# Shaping a minibinder against a Pseudobutyrivibrio acetyltransferase

The binder covers a surface made largely of loops, where exposed aromatic rings lie among charged side chains. This surface belongs to a predicted acetyltransferase from Pseudobutyrivibrio, and the binder is an 84-residue protein with four helices.

Target sequence: MIYLKEANIEDAKAEYEMFAQMPEDENGFTNPEFGASFDEYVNTILPKKINNSKGLDLPDGFVPQTDFFLWDDDKVVGLFRLRHYLNDFLRENAGHIGYGIRKDSRGNGYATKGLELLLAVGKDIIEEDEFYLSVHKDNKASIKVQMSNGAKIVREDEINYYTRIAKN

Starting binder: MKKRKVTLEEMLEVAKELFKKHGPDDYFSDFERAIRRKHEARKKKNGDDDDDEDAKIIAKFLKKISPKIYDEFKEYLLQKFNAE

Predicted structure:
């Protein structure tokens, strides 16, 4: 059974195990937890994620963000980050959504399914009329994930496509 | 030891630490990617590195994200350029 679940204390170990297997930065996905200990994750990083999803303890200019883990039964296979609205930087660049799939779980359709699930829950969260996304032009897999979910390219530069997905 | 010029990599490392200190760390990857994209586009067009222009673009993007990170980054640049 494949589902999204918000970052939470009870699942901290399974969440951390996914981050421990991912590189620090990979093709549009940041792993800021790279190199963190489990104690650091549980006591500092994860509480901050939970507070940020509630709009708590955010510096001026940062927007609330929810981290959704993608589960297949008892295994965390990916992470989907949803910004609740856009500041000027996000509107011009990253948009609402960033995601990554655990290395040993790739090639199984998790990114496409996970994005589908995220859009379903996110339509009731985001303030904008569309989801804003971006993708590196060389990332053929992620381009296909976005297009399979109804993305349309609305802008590009030398390196990126900038896409929109209708809220409905 | 005399420090004359801050490189792109040094500026990005400072920004990384500021994002860790003040906000969700995942903004840094989006920020870094945007900065490196602008840097590479200028290099292809002009044929050279321009660390002063990199600093201007970094400051511009930081200001769009967080006034606090922007102010601390500016103070870092002043210290590095005015040190010695």
């Amino acid at each position: 059974m494949i589902y999204l679940k918000e970052a939470n204390i009870e699942d901290a170990k399974a969440e951390y195990e996914m981050f421990a297997q991912m590189p620090e930065d990979e093709n549009g996905f940041t792993n800021p937890e790279f190199g963190a200990s489990f104690d650091e994750y549980v006591n500092t990083i994860l509480p901050k994620k939970i507070n940020n999803s509630k709009g708590l303890d955010l510096p001026d200019g940062f927007v609330p963000q929810t981290d959704f883990f993608l589960w297949d039964d008892d295994k965390v296979v990916g992470l989907f980050r949803l910004r609740h609205y856009l500041n000027d930087f996000l509107r011009e660049n990253a948009g609402h959504i960033g995601y990554g799939i655990r290395k040993d779980s790739r090639g199984n359709g998790y990114a496409t399914k996970g994005l589908e699930l995220l859009l379903a829950v996110g339509k009731d969260i985001i303030e904008e009329d569309e989801f804003y996304l971006s993708v590196h032009k060389d990332n053929k897999a992620s381009i296909k994930v976005q297009m399979s979910n109804g993305a349309k390219i609305v802008r590009e530069d030398e390196i990126n496509y900038y896409t929109r997905i209708a809220k409905n | 030891m005399k420090k004359r010029k801050v490189t792109l990599e040094e500026m990005l490392e400072v920004a990384k630490e500021l994002f860790k200190k003040h906000g969700p760390d995942d903004y840094f990857s989006d920020f870094e990617r945007a900065i490196r994209r602008k840097h590479e586009a200028r290099k292809k067009k002009n044929g050279d590195d321009d660390d002063d222009e990199d600093a201007k673009i970094i400051a511009k993007f930081l200001k769009k994200i967080s006034p606090k990170i922007y102010d601390e980054f500016k103070e870092y640049l002043l210290q590095k350029f005015n040190a010695e």

Every structure and outcome here is computed by a model, and none is confirmed by experiment. Each design is built from, and compared with, the best so far, called the current lead.

## Helix 2 and the target's loops

The first design makes R33->S/R37->S in helix 2. Binder R33 rests against target G28, while R37 lies against target I159 and forms a salt bridge with D157.

Predicted binding is much stronger, and this becomes the current lead. S33 has no stable partner, whereas S37 keeps target I159 and hydrogen-bonds to N160. Binder Y27 also gains contact with target R83. Shedding bulky arginines may let the helix settle better, though neither replacement can be credited alone.

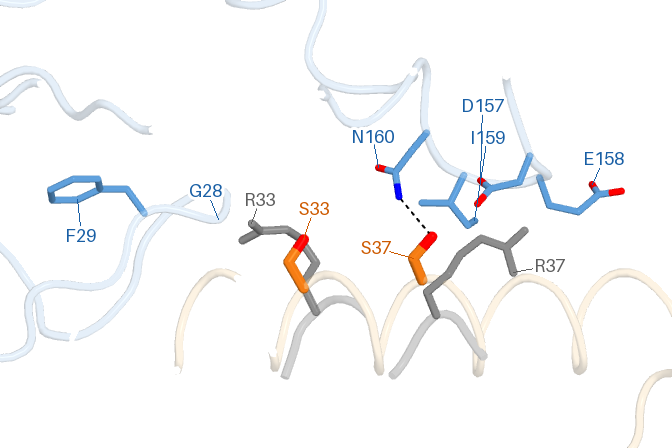
R33->S/R37->S near target G28, D157, I159 and N160, with old side chains gray, new ones orange and target residues blue. These views use one predicted model apiece and draw its polar contacts as dashes; the text follows the consensus of the predictions, so the two can differ.

P24->V changes the start of helix 2, where the proline touches target F62.

The modelled interaction gets stronger, and the valine is kept. It reaches target P59 as well as F62, while binder H22 gains P59 and binder F31 gains target F89. A small, branched hydrophobic side chain probably fits this nonpolar patch better.

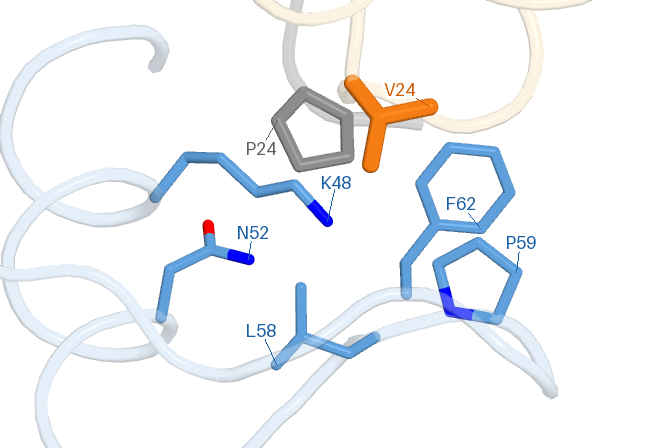
P24->V beside target L58, P59 and F62.

## Around target F62 and F89

In F19->L/V24->Y/Y27->K, all the replaced residues touch target F62, F19 doing so from helix 1. V24 also meets target P59, and Y27 contacts target R83 and L90 and hydrogen-bonds to the backbone of V63.

The result is a large predicted loss. The model cannot place the binder reliably, so new contacts cannot be read. Disturbing so much of the cover around F62, and adding a charge there, is a plausible cause.

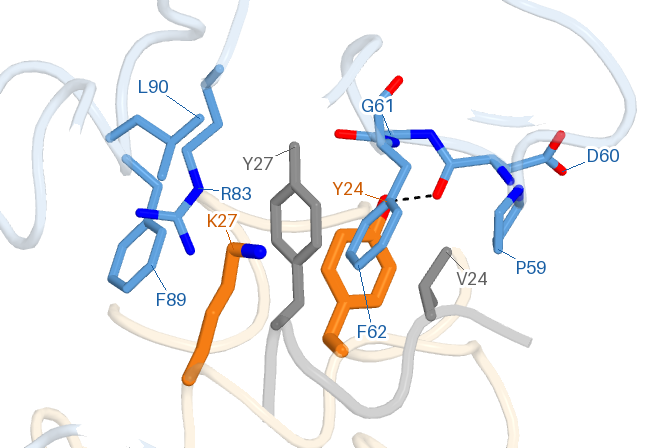
V24->Y/Y27->K with target P59, F62, R83 and L90.

Y27->F/K38->E/K64->R removes the hydroxyl of that same tyrosine, reverses a positive charge near target R155, and changes a helix 3 lysine that touches target D88 and F89 and pairs with E92.

Predicted binding is far weaker. F27 retains target F62 but lacks the bond to V63, E38 has no steady partner, and R64 only grazes target D88. The missing backbone hydrogen bond may contribute, although it is not isolated here.

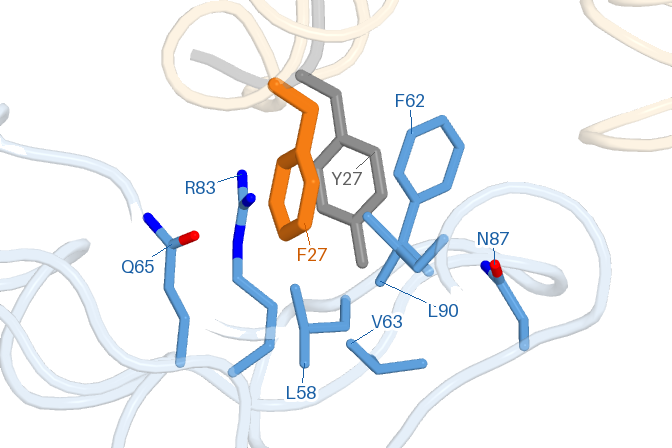
Y27->F among target F62, V63, Q65 and R83.

Next comes F31->V/A34->Y/I69->M. In helix 2, F31 and A34 touch target F89, with A34 also meeting N93. In helix 4, I69 touches target F62.

By the model, this design is much less likely to bind. The new residues keep those partners and M69 adds target P59, but binder S37 loses its bond to target N160. Redistributing bulk around F89 may shift helix 2.

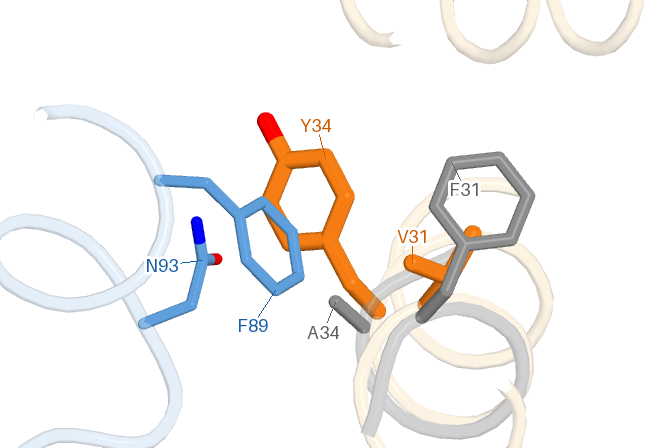
F31->V/A34->Y against target F89 and N93.

## Helix 2 and the polar strands

S29->G/D30->A trims neighbouring side chains. S29 lies against target T30, while binder D30 forms a salt bridge with target R83 and touches F89 and A94.

The modelled interaction weakens sharply. G29 bonds to target T30 through its backbone, but A30 barely reaches the aspartate's partners. Losing the charge pair is a likely cause, and glycine might also loosen the helix.

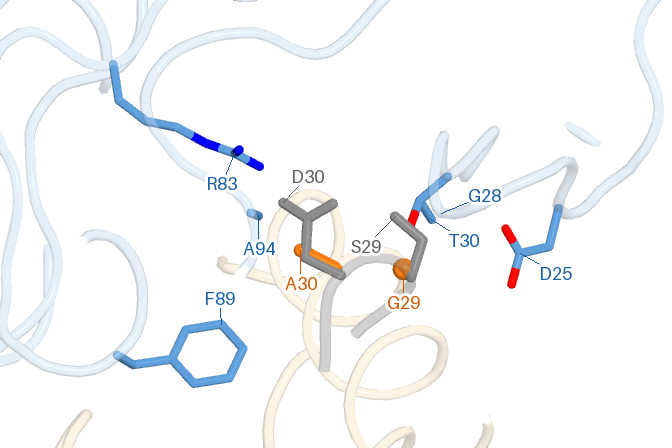
S29->G/D30->A near target T30, R83, F89 and A94.

V24->Y/D30->I/K64->Y replaces the valine beside target P59 and F62, along with the binder's salt-bridge partners for target R83 and E92.

This is predicted to diminish binding. Y24 extends to target N52 and L58, and I30 and Y64 keep their packing partners but form no salt bridges. Extra packing perhaps cannot make up for taking an acidic partner from R83.

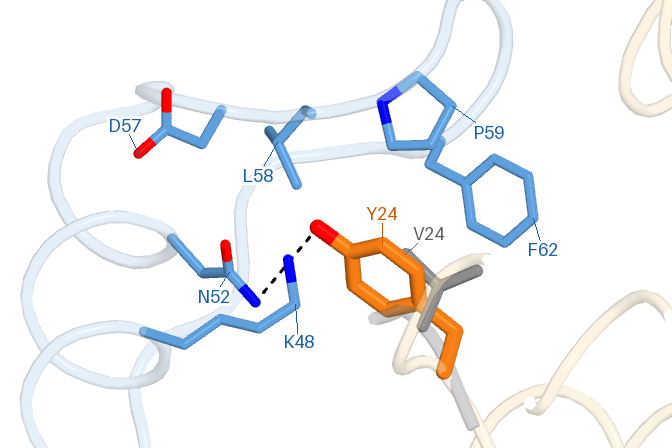
V24->Y beside target N52, L58, P59 and F62.

D26->Q neutralizes an aspartate that hydrogen-bonds to target Q65 and sits near the like charge of D67.

Predicted binding is about the same, so the current lead stays. Q26 bonds to the backbone of target I45, and binder D25 pairs with target K48, while binder K16 loses its salt bridge to target E24. These gains and losses may cancel.

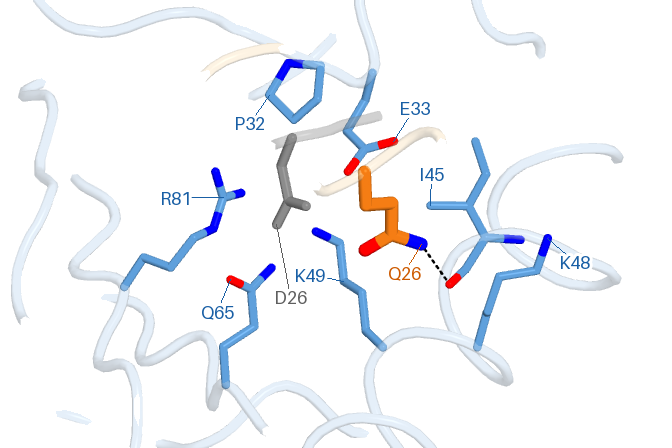
D26->Q among target I45, K48, K49 and Q65.

## The aromatic patches and their edges

K64->H/I65->F alters helix 3, where K64 contacts target D88, F89 and E92, and I65 spans target F62 and F89.

A large predicted loss follows. H64 keeps only target D88, while F65 still touches both rings. Binder D26 and Y27 lose contacts too, suggesting that the added bulk may displace the binder.

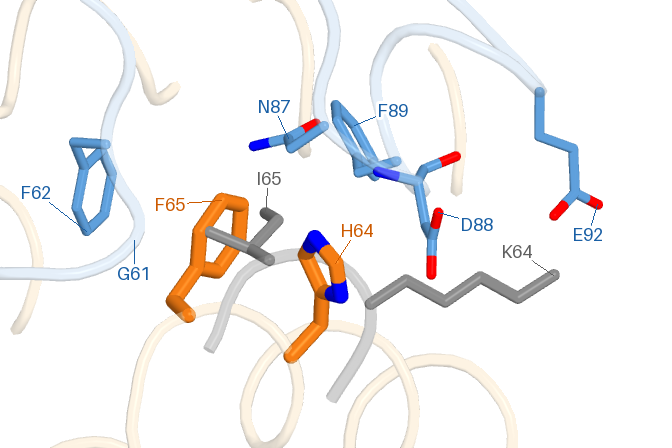
K64->H/I65->F near target F62, D88, F89 and E92.

F19->L, now alone, replaces the helix 1 ring that rests on target F62.

Predicted binding is weaker. L19 makes no lasting contact, and binder H22 and V24 lose target P59. Leucine is hydrophobic too, but apparently lacks the reach or flat face needed here.

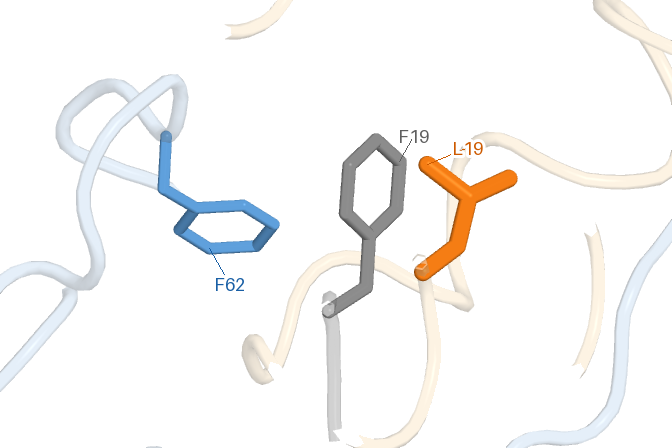
F19->L beside target F62.

D26->E/F31->L/I69->L lengthens the aspartate bonded to target Q65 and changes residues touching target F89 and F62, respectively.

The combination is predicted to boost binding and becomes the current lead. E26 forms a salt bridge with target K49, despite lying near acidic E33 and D67, and both leucines keep their aromatic partners. Binder Y27 trades target R83 for L58 and Q65. Glutamate's longer reach may help, as may the fit of the leucines.

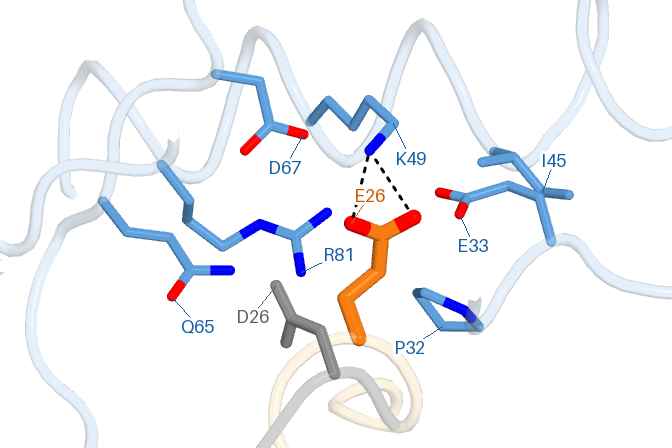
D26->E among target E33, K49, Q65 and D67.

D25->E lengthens a helix 2 residue that has no stable target contact.

The modelled interaction is essentially unchanged, and the replacement is not kept. E25 finds no partner either, which probably explains the indifference.

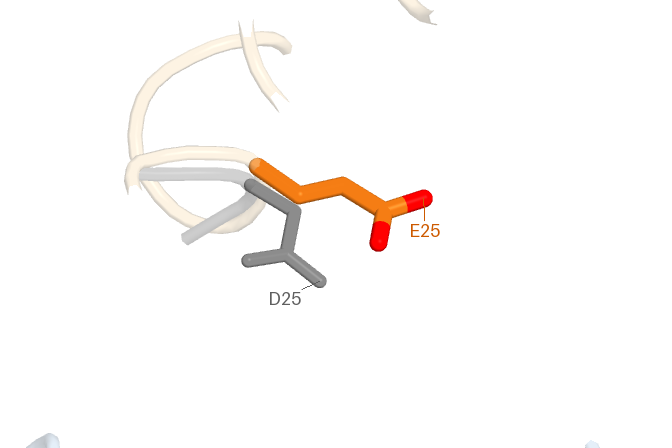
D25->E, with no target residue close enough to draw.

Y27->F/K64->R returns to the tyrosine, now against target L58, F62 and Q65 and bonded to V63, and to the lysine paired with target E92.

The design is less likely to bind, by the model. R64 preserves the lysine's contacts, while F27 keeps the packing and adds target N52 but loses the bond to V63. This points to the tyrosine hydroxyl without proving its role.

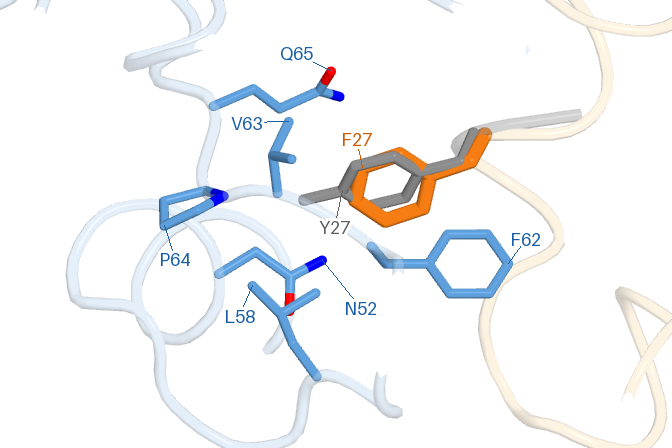
Y27->F near target L58, F62, V63 and Q65.

## Along helix 2 toward target E158

D25->E/S29->G/E75->K removes the serine side chain touching target T30 and changes residues in helices 2 and 4 that lack steady contacts.

Predicted binding holds level, and the current lead stays. E25 brushes target P32, G29 brushes target T30, and K75 has no partner. Glycine seems tolerable here, making D30->A the likelier cause of the earlier loss with S29->G.

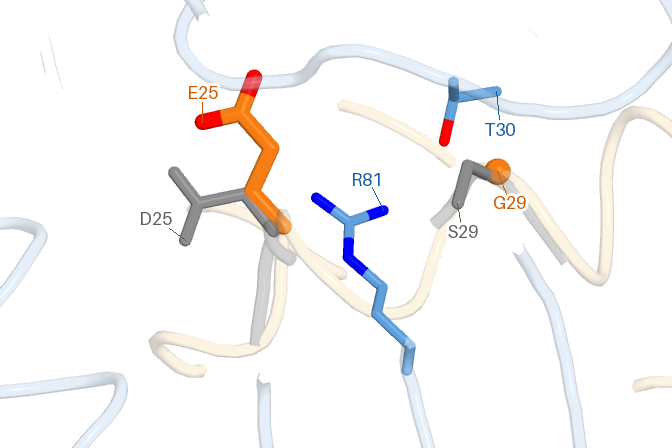
D25->E/S29->G with target T30 and R81.

S29->G/L31->W/A41->R combines that serine replacement with larger residues at L31, which touches target F89, and A41, which grazes target E158 and I159.

The modelled interaction gets much weaker. G29 makes only glancing contacts, W31 stays on target F89 and R41 meets E158, but binder D30 loses F89 and binder F61 loses target N93. Tryptophan may crowd this patch, though arginine could share the blame.

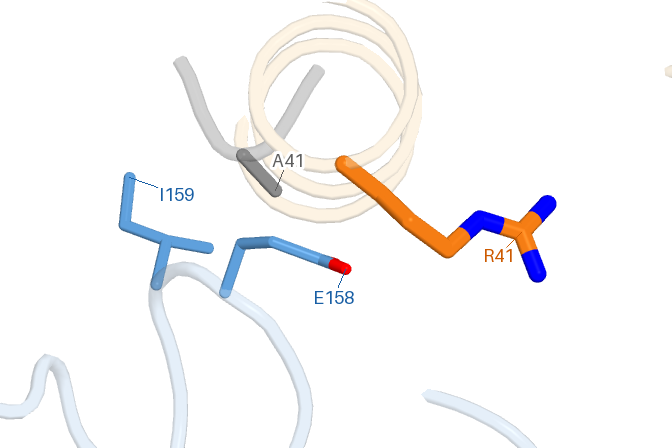
A41->R beside target E158 and I159.

S37->A/K45->E/K64->L replaces the serine bonded to target N160, a lysine against target E158, and the lysine paired with target E92.

There is no clear predicted gain or loss, so nothing is carried forward. A37 touches target I159, E45 has no steady contact, and L64 keeps target D88 and F89. The lost polar bonds may be dispensable, or offset as binder K16 regains target E24.

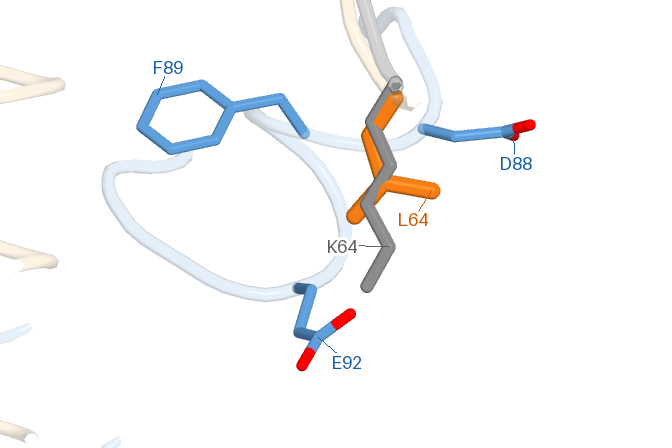
K64->L near target D88, F89 and E92.

## The whole interface

The best design carries P24->V/D26->E/F31->L/R33->S/R37->S/I69->L, and its predicted binding is far stronger than that of the starting binder.

Final binder: MKKRKVTLEEMLEVAKELFKKHGVDEYFSDLESAIRSKHEARKKKNGDDDDDEDAKIIAKFLKKISPKLYDEFKEYLLQKFNAE

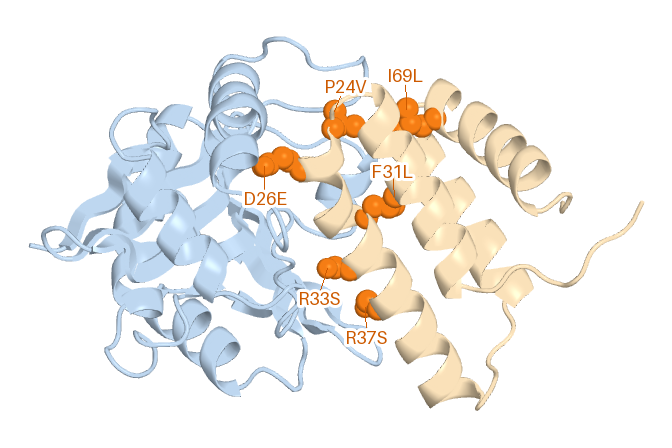
The final complex, with the target pale blue, the binder pale orange and side chains that differ from the start as orange spheres.

The predictions favor a closely fitted hydrophobic cover over target F62 and F89. Binder F19, V24, Y27 and L69 surround F62, binder L31, A34 and F61 meet F89, and I65 bridges the two. Single replacements support phenylalanine over leucine at 19 and valine over proline at 24.

Combined replacements suggest keeping tyrosine at 27 for the backbone of target V63, aspartate at 30 for target R83, glutamate at 26 for target K49, and small residues at 33 and 37. Positions 25, 29 and 75 appear more permissive, and the salt bridge from 64 may be optional. The model's results argue against stripping the polar groups from 27 or 30, or forcing larger aromatic side chains around target F89 at binder positions 31, 34 or 65.